Designing an antibody Fv against a RidA family protein

The target was a RidA family protein from Actinomycetes. The site was a largely acidic surface of helices and adjoining loops, with hydrophobic side chains scattered among the charges.

Target sequence: MSRRRIYEIPGVNHGAAPIPMAARVGNLFQSSGISGRNPENNELPEDGVAQVDFAFANARTLLDVAGVGLDEVVFLEVVLEDNSLRDDINRHWLDWYPDAQDRPARHTTVRELPGHLKMQLRIEAWTESTK

Starting Fv sequence: VH: QVQLQQSDAELVKPGASVKISCKASGYTFTSYGMHWVKQKPEQGLEWIGYILPYIGLTKYNEKFKGKATLTADKSSSTAYMQLNSLTSEDSAVYFCKMGLFYYWGQGTTLTVSS VL: DIVMTQSQKFMSTSLGNRVSVTCKASQNIRRELAWFQQKPGQSPKTLIYSASSRFSGVPDRFTGSGSGTDFTLTINNVQSEDLAEYFCQQYRRALPTFGGGTKLEIK

Here is the predicted structure of the unmutated complex.
């Protein structure tokens, strides 16, 4: 069996790009870019706030598939096309991590994104998952 | 103050449908998921599902797929749960809940008389 | 599914005593556990999240402890208003599950 595990989630993928949604070796989990695509129809909404909502929902699904808890996340990378979406990131962040003494690291970059992406997430975790 | 005001108790016949409402106030309705929970005496609490009100995304406990349908109306800050094809097993108190564990509605008692 | 077990369905105590309610998870949930209080005829209220963090407005006589699979809610200096049923809930997975509850009686 491969020492690397890969993870996919229904309805959200990287299209023609040959990358999984996430991979794990031992305790180290890393996701690929997690977009704000609607998992029911694989469509990308034009509304950046909607993309943020879908991206966090997709991230939660990915963590669940991989057996990774929110308390095992070490790092959240956020890429935004428009810094105004930072407030929408923060409301999900505070929902996931309400205890200021128990939060992952986070880094946000503002840059151009391909296609119509308004934002993207990436997660790193140290997990004891057996999935 | 966060408040979740649920619709009144319902007495319905088997085979009918019912739509329970949960009106939110004291916070931004679209900022948190709305969860629904069933409570029966002796069976405890069961999570039914949630809706993200801004995008309308739903997720269901597999046990309740086809039984429950979750919707939300952003303009009235109100979440809804429709229960279909009612039987006596659906008699329970139903709660809406803000987020994973934050605030609970007062509950709506559903009685399905056989 | 992650099964949450509260082995004691009923507990009795006296005013001023210390009481501990236990909850076991069928698999490691680390600290992703909440405690709720439900007084007779009322909806549940959140007491504890993240295993040990008190929710807003909860008296400090309520404390949570544990991680992994074994969790405890401790009520110090029990008051008459603490007559209630206490539930644990895991949220490590997108499908939350609840313990069966522990009814606390005060003699």
């Amino acid at each position: 069996m491969s020492r690397r595990r890969i993870y996919e989630i229904p309805g959200v993928n990287h299209g023609a790009a040959p990358i999984p949604m996430a991979a794990r070796v031992g305790n180290l989990f890393q996701s690929s870019g997690i977009s704000g695509r609607n998992p029911e129809n694989n469509e990308l909404p034009e509304d950046g706030v909607a993309q943020v909502d879908f991206a966090f929902a997709n991230a939660r699904t990915l963590l669940d598939v991989a057996g990774v808890g929110l308390d095992e996340v070490v790092f959240l990378e956020v890429v935004l096309e428009d810094n105004s979406l930072r407030d929408d990131i923060n409301r999900h962040w505070l929902d996931w991590y309400p205890d200021a003494q128990d939060r992952p690291a986070r880094h946000t970059t503002v840059r151009e994104l391909p296609g119509h992406l308004k934002m993207q997430l990436r997660i790193e975790a140290w997990t004891e998952s057996t999935k | 103050q966060v408040q979740l005001q649920q619709s009144d108790a319902e007495l319905v016949k088997p085979g009918a449908s019912v739509k329970i409402s949960c009106k939110a106030s004291g916070y931004t309705f679209t900022s948190y998921g709305m969860h629904w929970v069933k409570q029966k005496p002796e069976q405890g609490l069961e999570w039914i599902g949630y809706i993200l009100p801004y995008i309308g995304l739903t997720k269901y406990n597999e046990k309740f797929k086809g039984k429950a349908t979750l919707t939300a109306d952003k303009s009235s800050s109100t979440a809804y749960m429709q229960l279909n094809s009612l039987t006596s097993e659906d008699s329970a108190v139903y709660f809406c809940k803000m987020g994973l564990f934050y605030y609970w509605g007062q509950g709506t008692t559903l009685t399905v008389s056989s | 599914d992650i099964v949450m077990t509260q082995s004691q369905k009923f507990m009795s105590t006296s005013l001023g005593n210390r009481v501990s309610v236990t909850c076991k998870a069928s698999q490691n949930i680390r600290r992703e556990l909440a405690w709720f209080q439900q007084k007779p005829g009322q909806s549940p209220k959140t007491l504890i999240y993240s295993a040990s963090s008190r929710f807003s407005g909860v008296p400090d006589r309520f404390t949570g402890s544990g991680s992994g699979t074994d969790f405890t809610l401790t009520i110090n200096n029990v008051q008459s208003e603490d007559l209630a049923e206490y539930f644990c809930q895991q949220y490590r997975r997108a499908l939350p599950t609840f313990g069966g509850g522990t009814k606390l009686e005060i003699k």

Nothing was measured: all structures and outcomes came from computational prediction. Fv residues are marked HC (heavy chain) or LC (light chain), and unmarked residues belong to the target. Numbering runs sequentially along each chain, without an antibody scheme.

In the starting model, CDR-H2 lay against the helix bearing Ala50 and Phe54, while CDR-H1 and CDR-H3 approached Asp95 and Pro98. The light chain covered the stretch from Arg60 to Glu72 and also reached Asp99. Each design was made from, and compared with, the best one so far, called the working design.

Design 1. The HC Leu57Ile mutant was predicted to bind the target less avidly than the working design, which was still the starting Fv. In CDR-H2, the leucine had rested against both Pro39 and Phe54, whereas isoleucine reached only Phe54. The two side chains are equal in size, but isoleucine branches closer to the backbone, so shape probably mattered as well as hydrophobicity. The mutation was dropped.

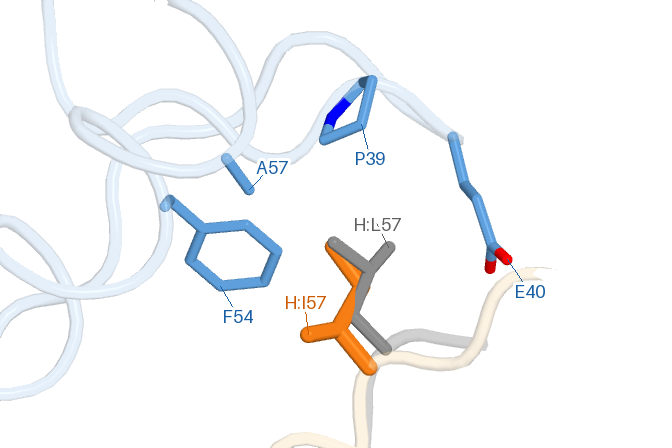
HC Leu57Ile near target Pro39, Glu40, Phe54 and Ala57, with the old side chain gray, the new one orange and target residues blue. Each close-up shows one of several predicted models, with close polar atoms joined by dashes; the text follows the consensus of the predictions, so the two can differ.

Design 2. Carrying HC Tyr32Trp + HC Leu57Asn, the binder was expected to bind far worse than the working design. HC Tyr32, in CDR-H1, had lain against Asp95, and HC Leu57 against Pro39 and Phe54. The variant could not be placed reliably on the target, so its contacts were unknown. A bulkier ring at the first position or a polar amide at the second could have been responsible. Neither was kept.

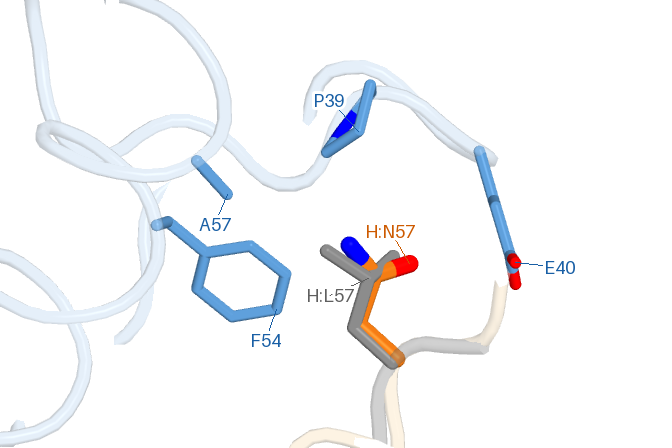
HC Leu57Asn, overlaid on the earlier pose, beside target Pro39, Glu40, Phe54 and Ala57.

Design 3. Engagement of the target by the HC Tyr54Asp variant was predicted to wane sharply. This CDR-H2 tyrosine had hydrogen-bonded to Asp47 and packed against Asp47, Val49 and Ala50. With aspartate, no dependable pose emerged. The likely reason was twofold: the ring covering a hydrophobic patch was gone, and a negative charge had been introduced near Asp47. The tyrosine stayed.

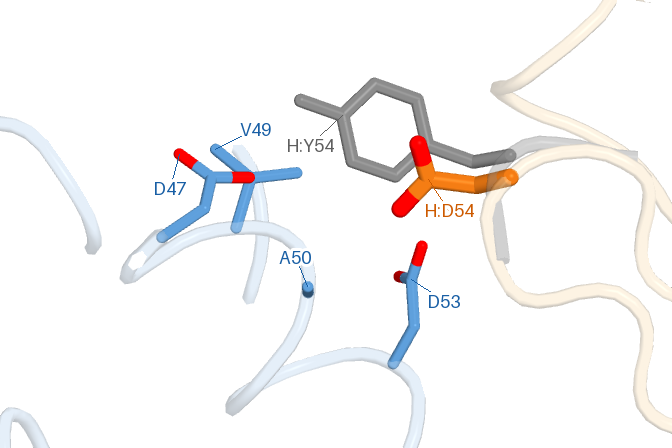
HC Tyr54Asp with target Asp47, Val49, Ala50 and Asp53.

Design 4. The interaction between the target and the HC Tyr54Asp + LC Ala94Lys variant was computed to suffer badly. LC Ala94, in CDR-L3, had touched Asp64 and hydrogen-bonded to it through its backbone. Lysine might have paired with that acid, but the complex again had no trustworthy arrangement. Because HC Tyr54Asp had done as much alone, the result said little about the lysine. Both were discarded.

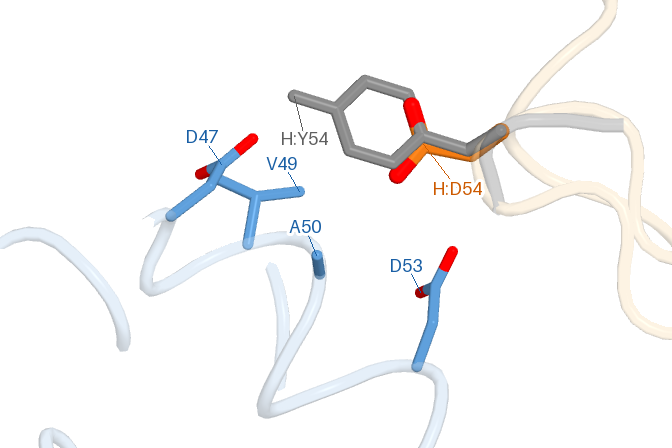
HC Tyr54Asp, superimposed on the earlier pose, near target Asp47, Val49, Ala50 and Asp53.

Design 5. The LC Ala94Ile mutant was predicted to bind much more avidly than the working design. Isoleucine kept both of the alanine's interactions with Asp64 and also packed against Arg60. Next door, LC Arg93 gained a hydrogen bond to the Asp64 backbone. Charged residues have nonpolar stems, and the larger hydrophobic side chain probably filled the space between these two on the helix. This became the working design.

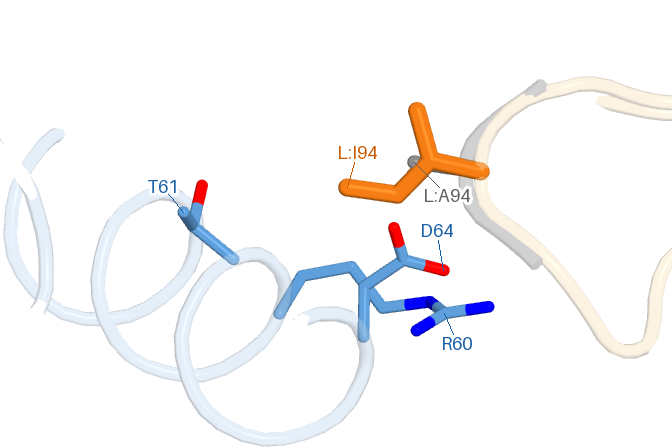
LC Ala94Ile beside target Arg60, Thr61 and Asp64.

Design 6. Carrying HC Phe29Val + HC Tyr32Phe, the binder was expected to bind better than the working design. HC position 29 made no lasting target contact with either side chain. HC Tyr32 had by now only grazed Asp95, whereas phenylalanine packed against it. In CDR-H3, HC Leu100 gained a backbone hydrogen bond to Asp95 and packing against Asp95 and Trp96, although hydrogen bonds from HC Tyr102, LC Glu32 and LC Arg93 were lost. The changes in CDR-H1 may have let CDR-H3 settle closer, but neither mutation could be credited alone. Both were carried forward.

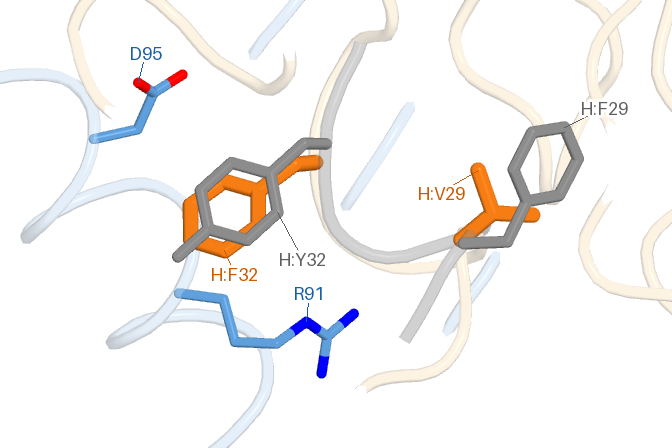
HC Phe29Val + HC Tyr32Phe with target Arg91 and Asp95.

Design 7. Engagement of the target by the HC Leu57Glu + LC Asn28Pro variant was predicted to fall steeply. The leucine had nestled against Pro39, Glu40 and Phe54, while glutamate merely brushed Pro39 and Ala57. In CDR-L1, proline gave up the asparagine's faint contact with Glu128. HC Leu100 also lost its packing. An acid seemed a poor match for a hydrophobic patch bordered by Glu40, though proline may have contributed by constraining its loop. The pair was dropped.

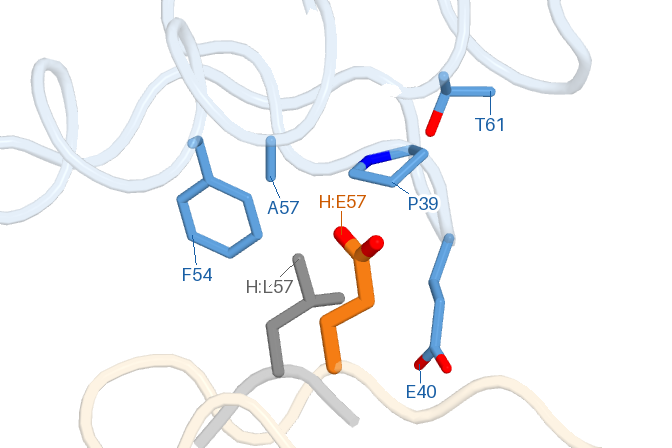
HC Leu57Glu among target Pro39, Glu40, Phe54, Ala57 and Thr61.

Design 8. The interaction between the target and the HC Phe32Tyr + HC Leu100Arg variant was essentially unaffected in the prediction. The restored tyrosine lay against Asp95, as phenylalanine had. Arginine retained the backbone hydrogen bond to Asp95 and replaced the leucine's packing with hydrogen bonds to the backbones of Asp95 and Trp96. These polar contacts may have made up for the hydrophobic ones, and for a few lost by the light chain. The working design was unchanged.

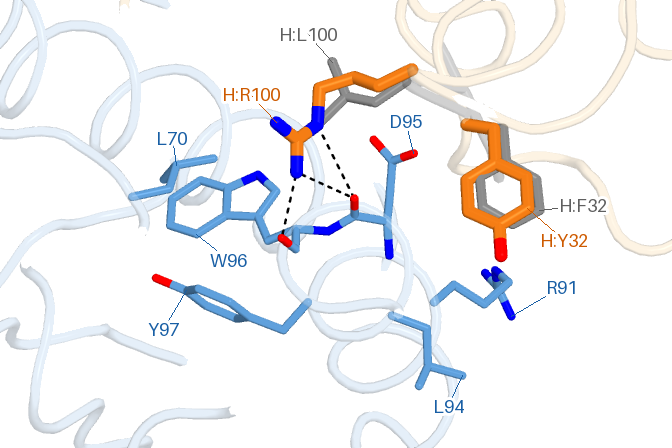
HC Phe32Tyr + HC Leu100Arg near target Arg91, Leu94, Asp95 and Trp96.

Design 9. The HC Leu100Lys + LC Arg93His mutant was predicted to bind far less avidly than the working design. Lysine only skimmed Leu70, Asp95 and Trp96, making neither the leucine's packing nor the hydrogen bonds seen with arginine. In CDR-L3, histidine gave up the salt bridge to Asp64, and LC Ile94 lost its hold on Arg60. Positive charge alone evidently did not secure contacts at HC position 100, but the blame could not be divided between the mutations. Neither was retained.

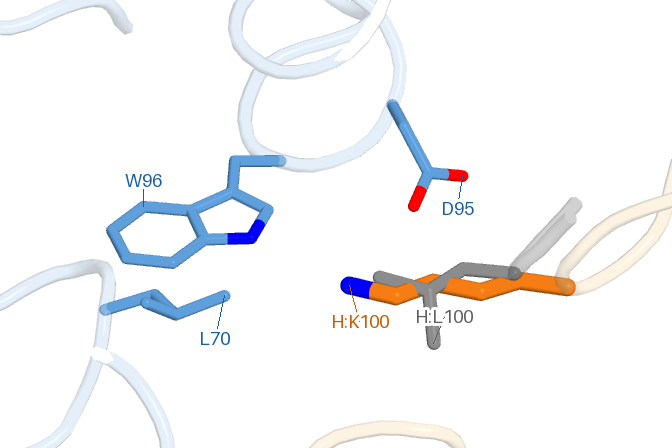
HC Leu100Lys beside target Leu70, Asp95 and Trp96.

Design 10. Carrying HC Leu57His + LC Ile94Arg, the binder was expected to bind much worse than the working design. Histidine made only glancing contact with Pro39 and Ala57 and none with Phe54. Arginine still lay against Arg60 and added hydrogen bonds to Thr61 and the Ala57 backbone, but it no longer packed against Asp64. HC Leu100 lost its packing too. The new hydrogen bonds apparently did not repay the loss of two hydrophobic side chains, and a positive charge beside Arg60 may have added to the cost. Both were discarded.

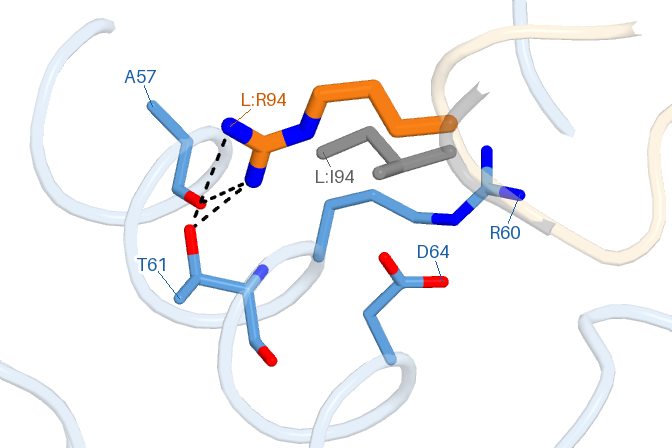
LC Ile94Arg with target Ala57, Arg60, Thr61 and Asp64.

Design 11. Engagement of the target by the LC Arg30Tyr variant was predicted to wane. This CDR-L1 arginine had formed salt bridges with Asp71 and Glu128. Tyrosine preserved the packing against Asp71 and Glu72 and hydrogen-bonded to Glu72, but it could not pair charges. Across the interface, HC Leu100 let go of Asp95 and Trp96. The single mutation suggested that this acidic cluster preferred a cation to a neutral donor, and the arginine stayed.

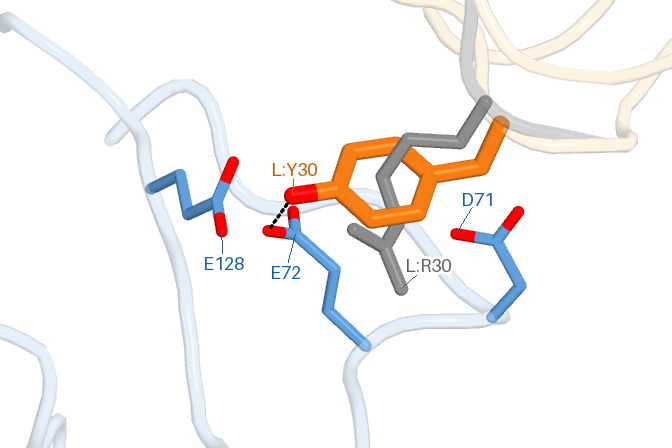
LC Arg30Tyr facing target Asp71, Glu72 and Glu128.

Design 12. The interaction between the target and the LC Glu32Lys + LC Tyr49Lys variant was computed to suffer severely. LC Glu32, in CDR-L1, had packed along Gly69, Leu70 and Asp71 and hydrogen-bonded to the Leu70 backbone, despite sharing the charge of Asp71. Its replacement touched Asp71 and formed a salt bridge with Asp102. In the framework, the second lysine lost the tyrosine's packing on Pro98 and Asp99 and its hydrogen bond to the Asp99 backbone. The Fv shifted, and HC Leu100 lost its contacts. Complementary charge seemed no substitute for close fit, and the pair was dropped.

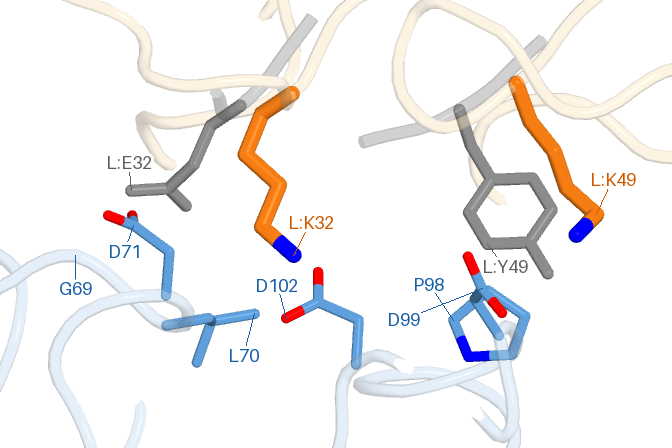
LC Glu32Lys + LC Tyr49Lys near target Gly69, Leu70, Asp71, Pro98, Asp99 and Asp102.

Design 13. The LC Arg92His + LC Arg93Lys mutant was predicted to bind about as avidly as the working design. In CDR-L3, LC Arg92 had formed salt bridges with Asp71 and Glu72 and contacted Gly67 and Gly69, while LC Arg93 had paired with Asp64. All of these contacts disappeared, leaving backbone hydrogen bonds to Arg60. LC Arg30 traded its own salt bridges for contacts with Gly67 and Glu128. The contacts did not explain why so many losses cost so little. The working design stood.

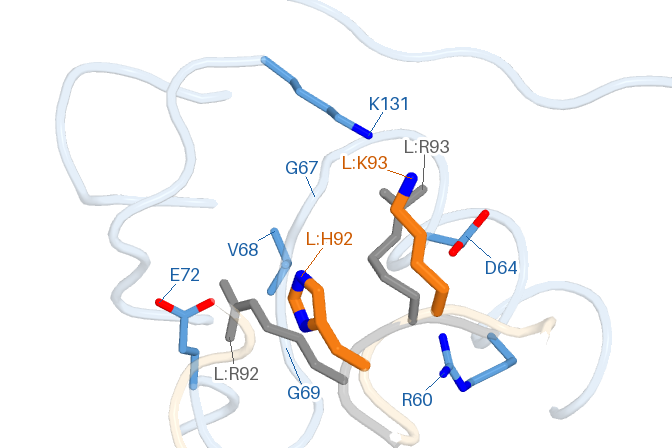
LC Arg92His + LC Arg93Lys with target Arg60, Asp64, Gly67, Gly69, Glu72 and Lys131.

Design 14. Carrying HC Ser31Thr + LC Ser50Trp, the binder was expected to bind much like the working design. In CDR-H1, threonine lay against Arg91 just as serine had. In CDR-L2, the serine had scarcely reached Asp102, whereas tryptophan packed against Leu70, Asp71 and Tyr97. However, LC Tyr49 and LC Ser53 each lost a contact with Asp99. The large ring appeared to fit, with gains and losses roughly cancelling. Neither mutation was adopted.

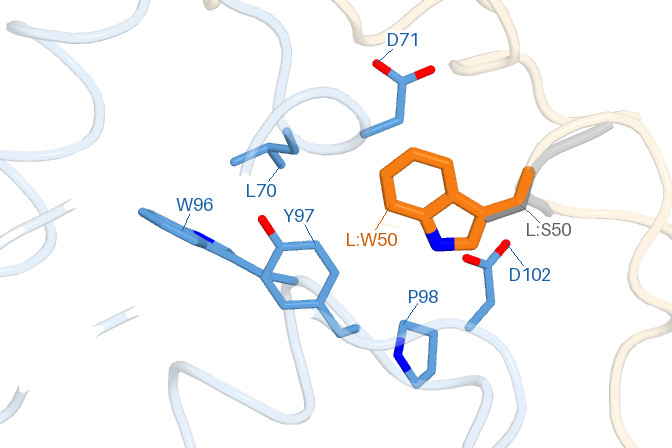
LC Ser50Trp beside target Leu70, Asp71, Trp96, Tyr97, Pro98 and Asp102.

Design 15. Engagement of the target by the LC Tyr91Gln variant was predicted to persist largely unchanged. This CDR-L3 tyrosine had bonded to Arg60 only through its backbone, and glutamine kept just a marginal contact there. Some contacts with Trp96 and Asp99 lapsed elsewhere. The ring itself had not engaged the target, which probably explained the tolerance. The tyrosine remained.

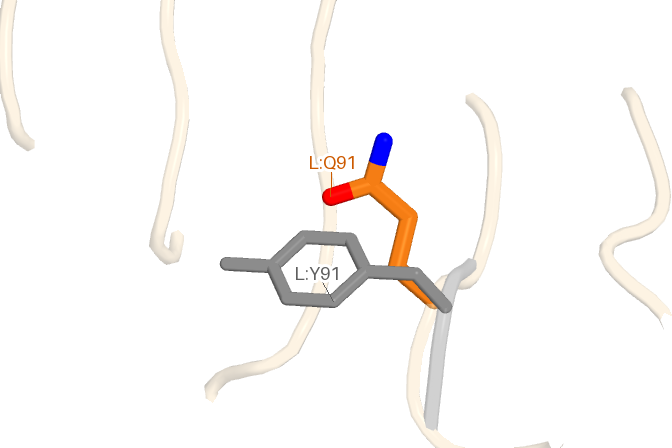
LC Tyr91Gln, with no target residue close enough to be drawn.

Design 16. The interaction between the target and the HC Gly99His + LC Arg92Asn variant was computed to suffer greatly. In CDR-H3, histidine packed against and hydrogen-bonded to Asp95, which glycine had hardly touched, but neighbouring HC Leu100 lost its contacts with Asp95 and Trp96. Asparagine gave up the arginine's salt bridges and its backbone hydrogen bond to Arg60. Since design 13 had tolerated losing those salt bridges, displacement of HC Leu100 or loss of the Arg60 bond seemed the likelier cause. Both mutations were discarded.

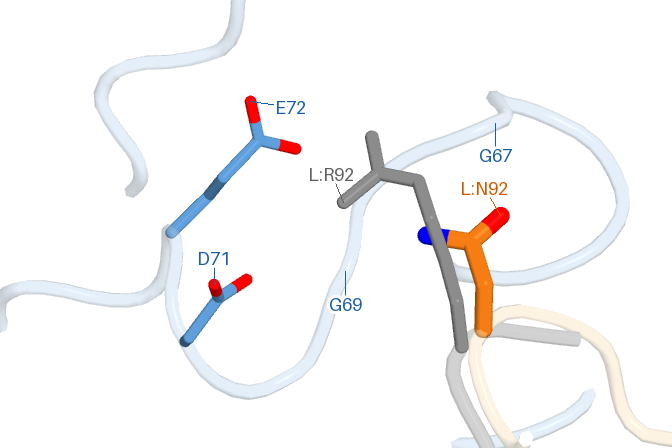
LC Arg92Asn near target Gly67, Gly69, Asp71 and Glu72.

Design 17. The HC Tyr102Lys + LC Glu32Asp mutant was predicted to bind more avidly than the working design. In CDR-H3, the tyrosine had hydrogen-bonded to the Leu94 backbone, while lysine made no persistent contact. Aspartate still lay against Gly69 and Asp71, with its hydrogen bond moved from the backbone of Leu70 to that of Asp71. LC Arg30 gained a hydrogen bond to the Asp71 backbone and packing against Glu128, and LC Arg31 packed against Asp71. The shorter acid may have let CDR-L1 sit closer, and the lysine may have suited the target's negative charge, but the two effects were not separated. Both were kept.

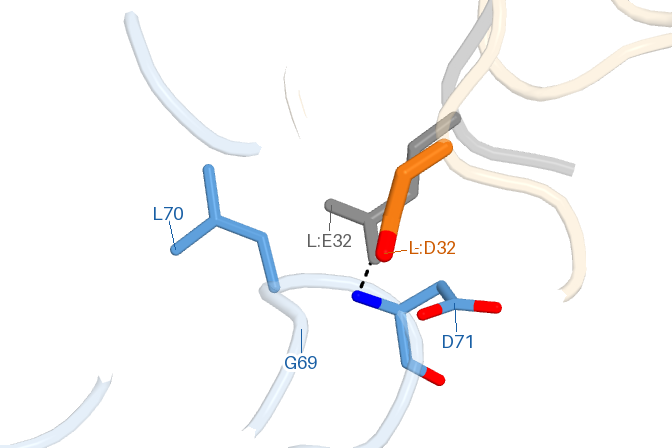
LC Glu32Asp with target Gly69, Leu70 and Asp71.

Design 17 was the best overall, with a confidently modelled interface and far better predicted binding than the starting Fv. It carried HC Phe29Val + HC Tyr32Phe + HC Tyr102Lys + LC Glu32Asp + LC Ala94Ile.

Final Fv sequence: VH: QVQLQQSDAELVKPGASVKISCKASGYTVTSFGMHWVKQKPEQGLEWIGYILPYIGLTKYNEKFKGKATLTADKSSSTAYMQLNSLTSEDSAVYFCKMGLFKYWGQGTTLTVSS VL: DIVMTQSQKFMSTSLGNRVSVTCKASQNIRRDLAWFQQKPGQSPKTLIYSASSRFSGVPDRFTGSGSGTDFTLTINNVQSEDLAEYFCQQYRRILPTFGGGTKLEIK

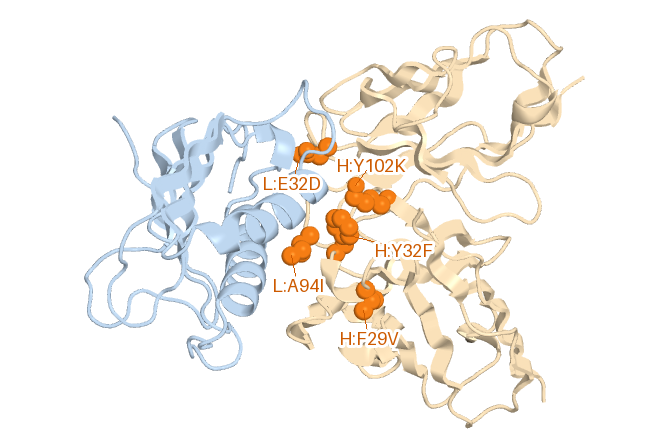
The final complex, with the target pale blue, the Fv pale orange and the side chains that differ from the start as orange spheres.

Taken together, the predictions favored well-fitted hydrophobic side chains along one target helix: tyrosine at HC 54 over Val49 and Ala50 with a hydrogen bond to Asp47, leucine at HC 57 between Pro39 and Phe54, and isoleucine at LC 94 against Arg60 and Asp64. At Asp95 and Trp96, they favored close contact from HC Leu100, with HC Phe32 alongside, although an arginine and tyrosine pair did about as well. The cluster of Asp71, Glu72 and Glu128 was best met by arginine at LC 30, and the best design had a short aspartate nearby at LC 32 and kept LC Tyr49 against Pro98 and Asp99. HC 31, LC 50 and LC 91 appeared more forgiving, as did LC 92 and LC 93 for one pair of replacements.

The predictions argued against an acid at HC 54, isoleucine at HC 57 and tyrosine at LC 30. With less certainty, because the mutations came in pairs, they also disfavored polar residues at HC 57 and changes that pulled HC Leu100 off the target. Acidic as the site was, a new salt bridge or hydrogen bond was not expected to help much when it came at the cost of established packing.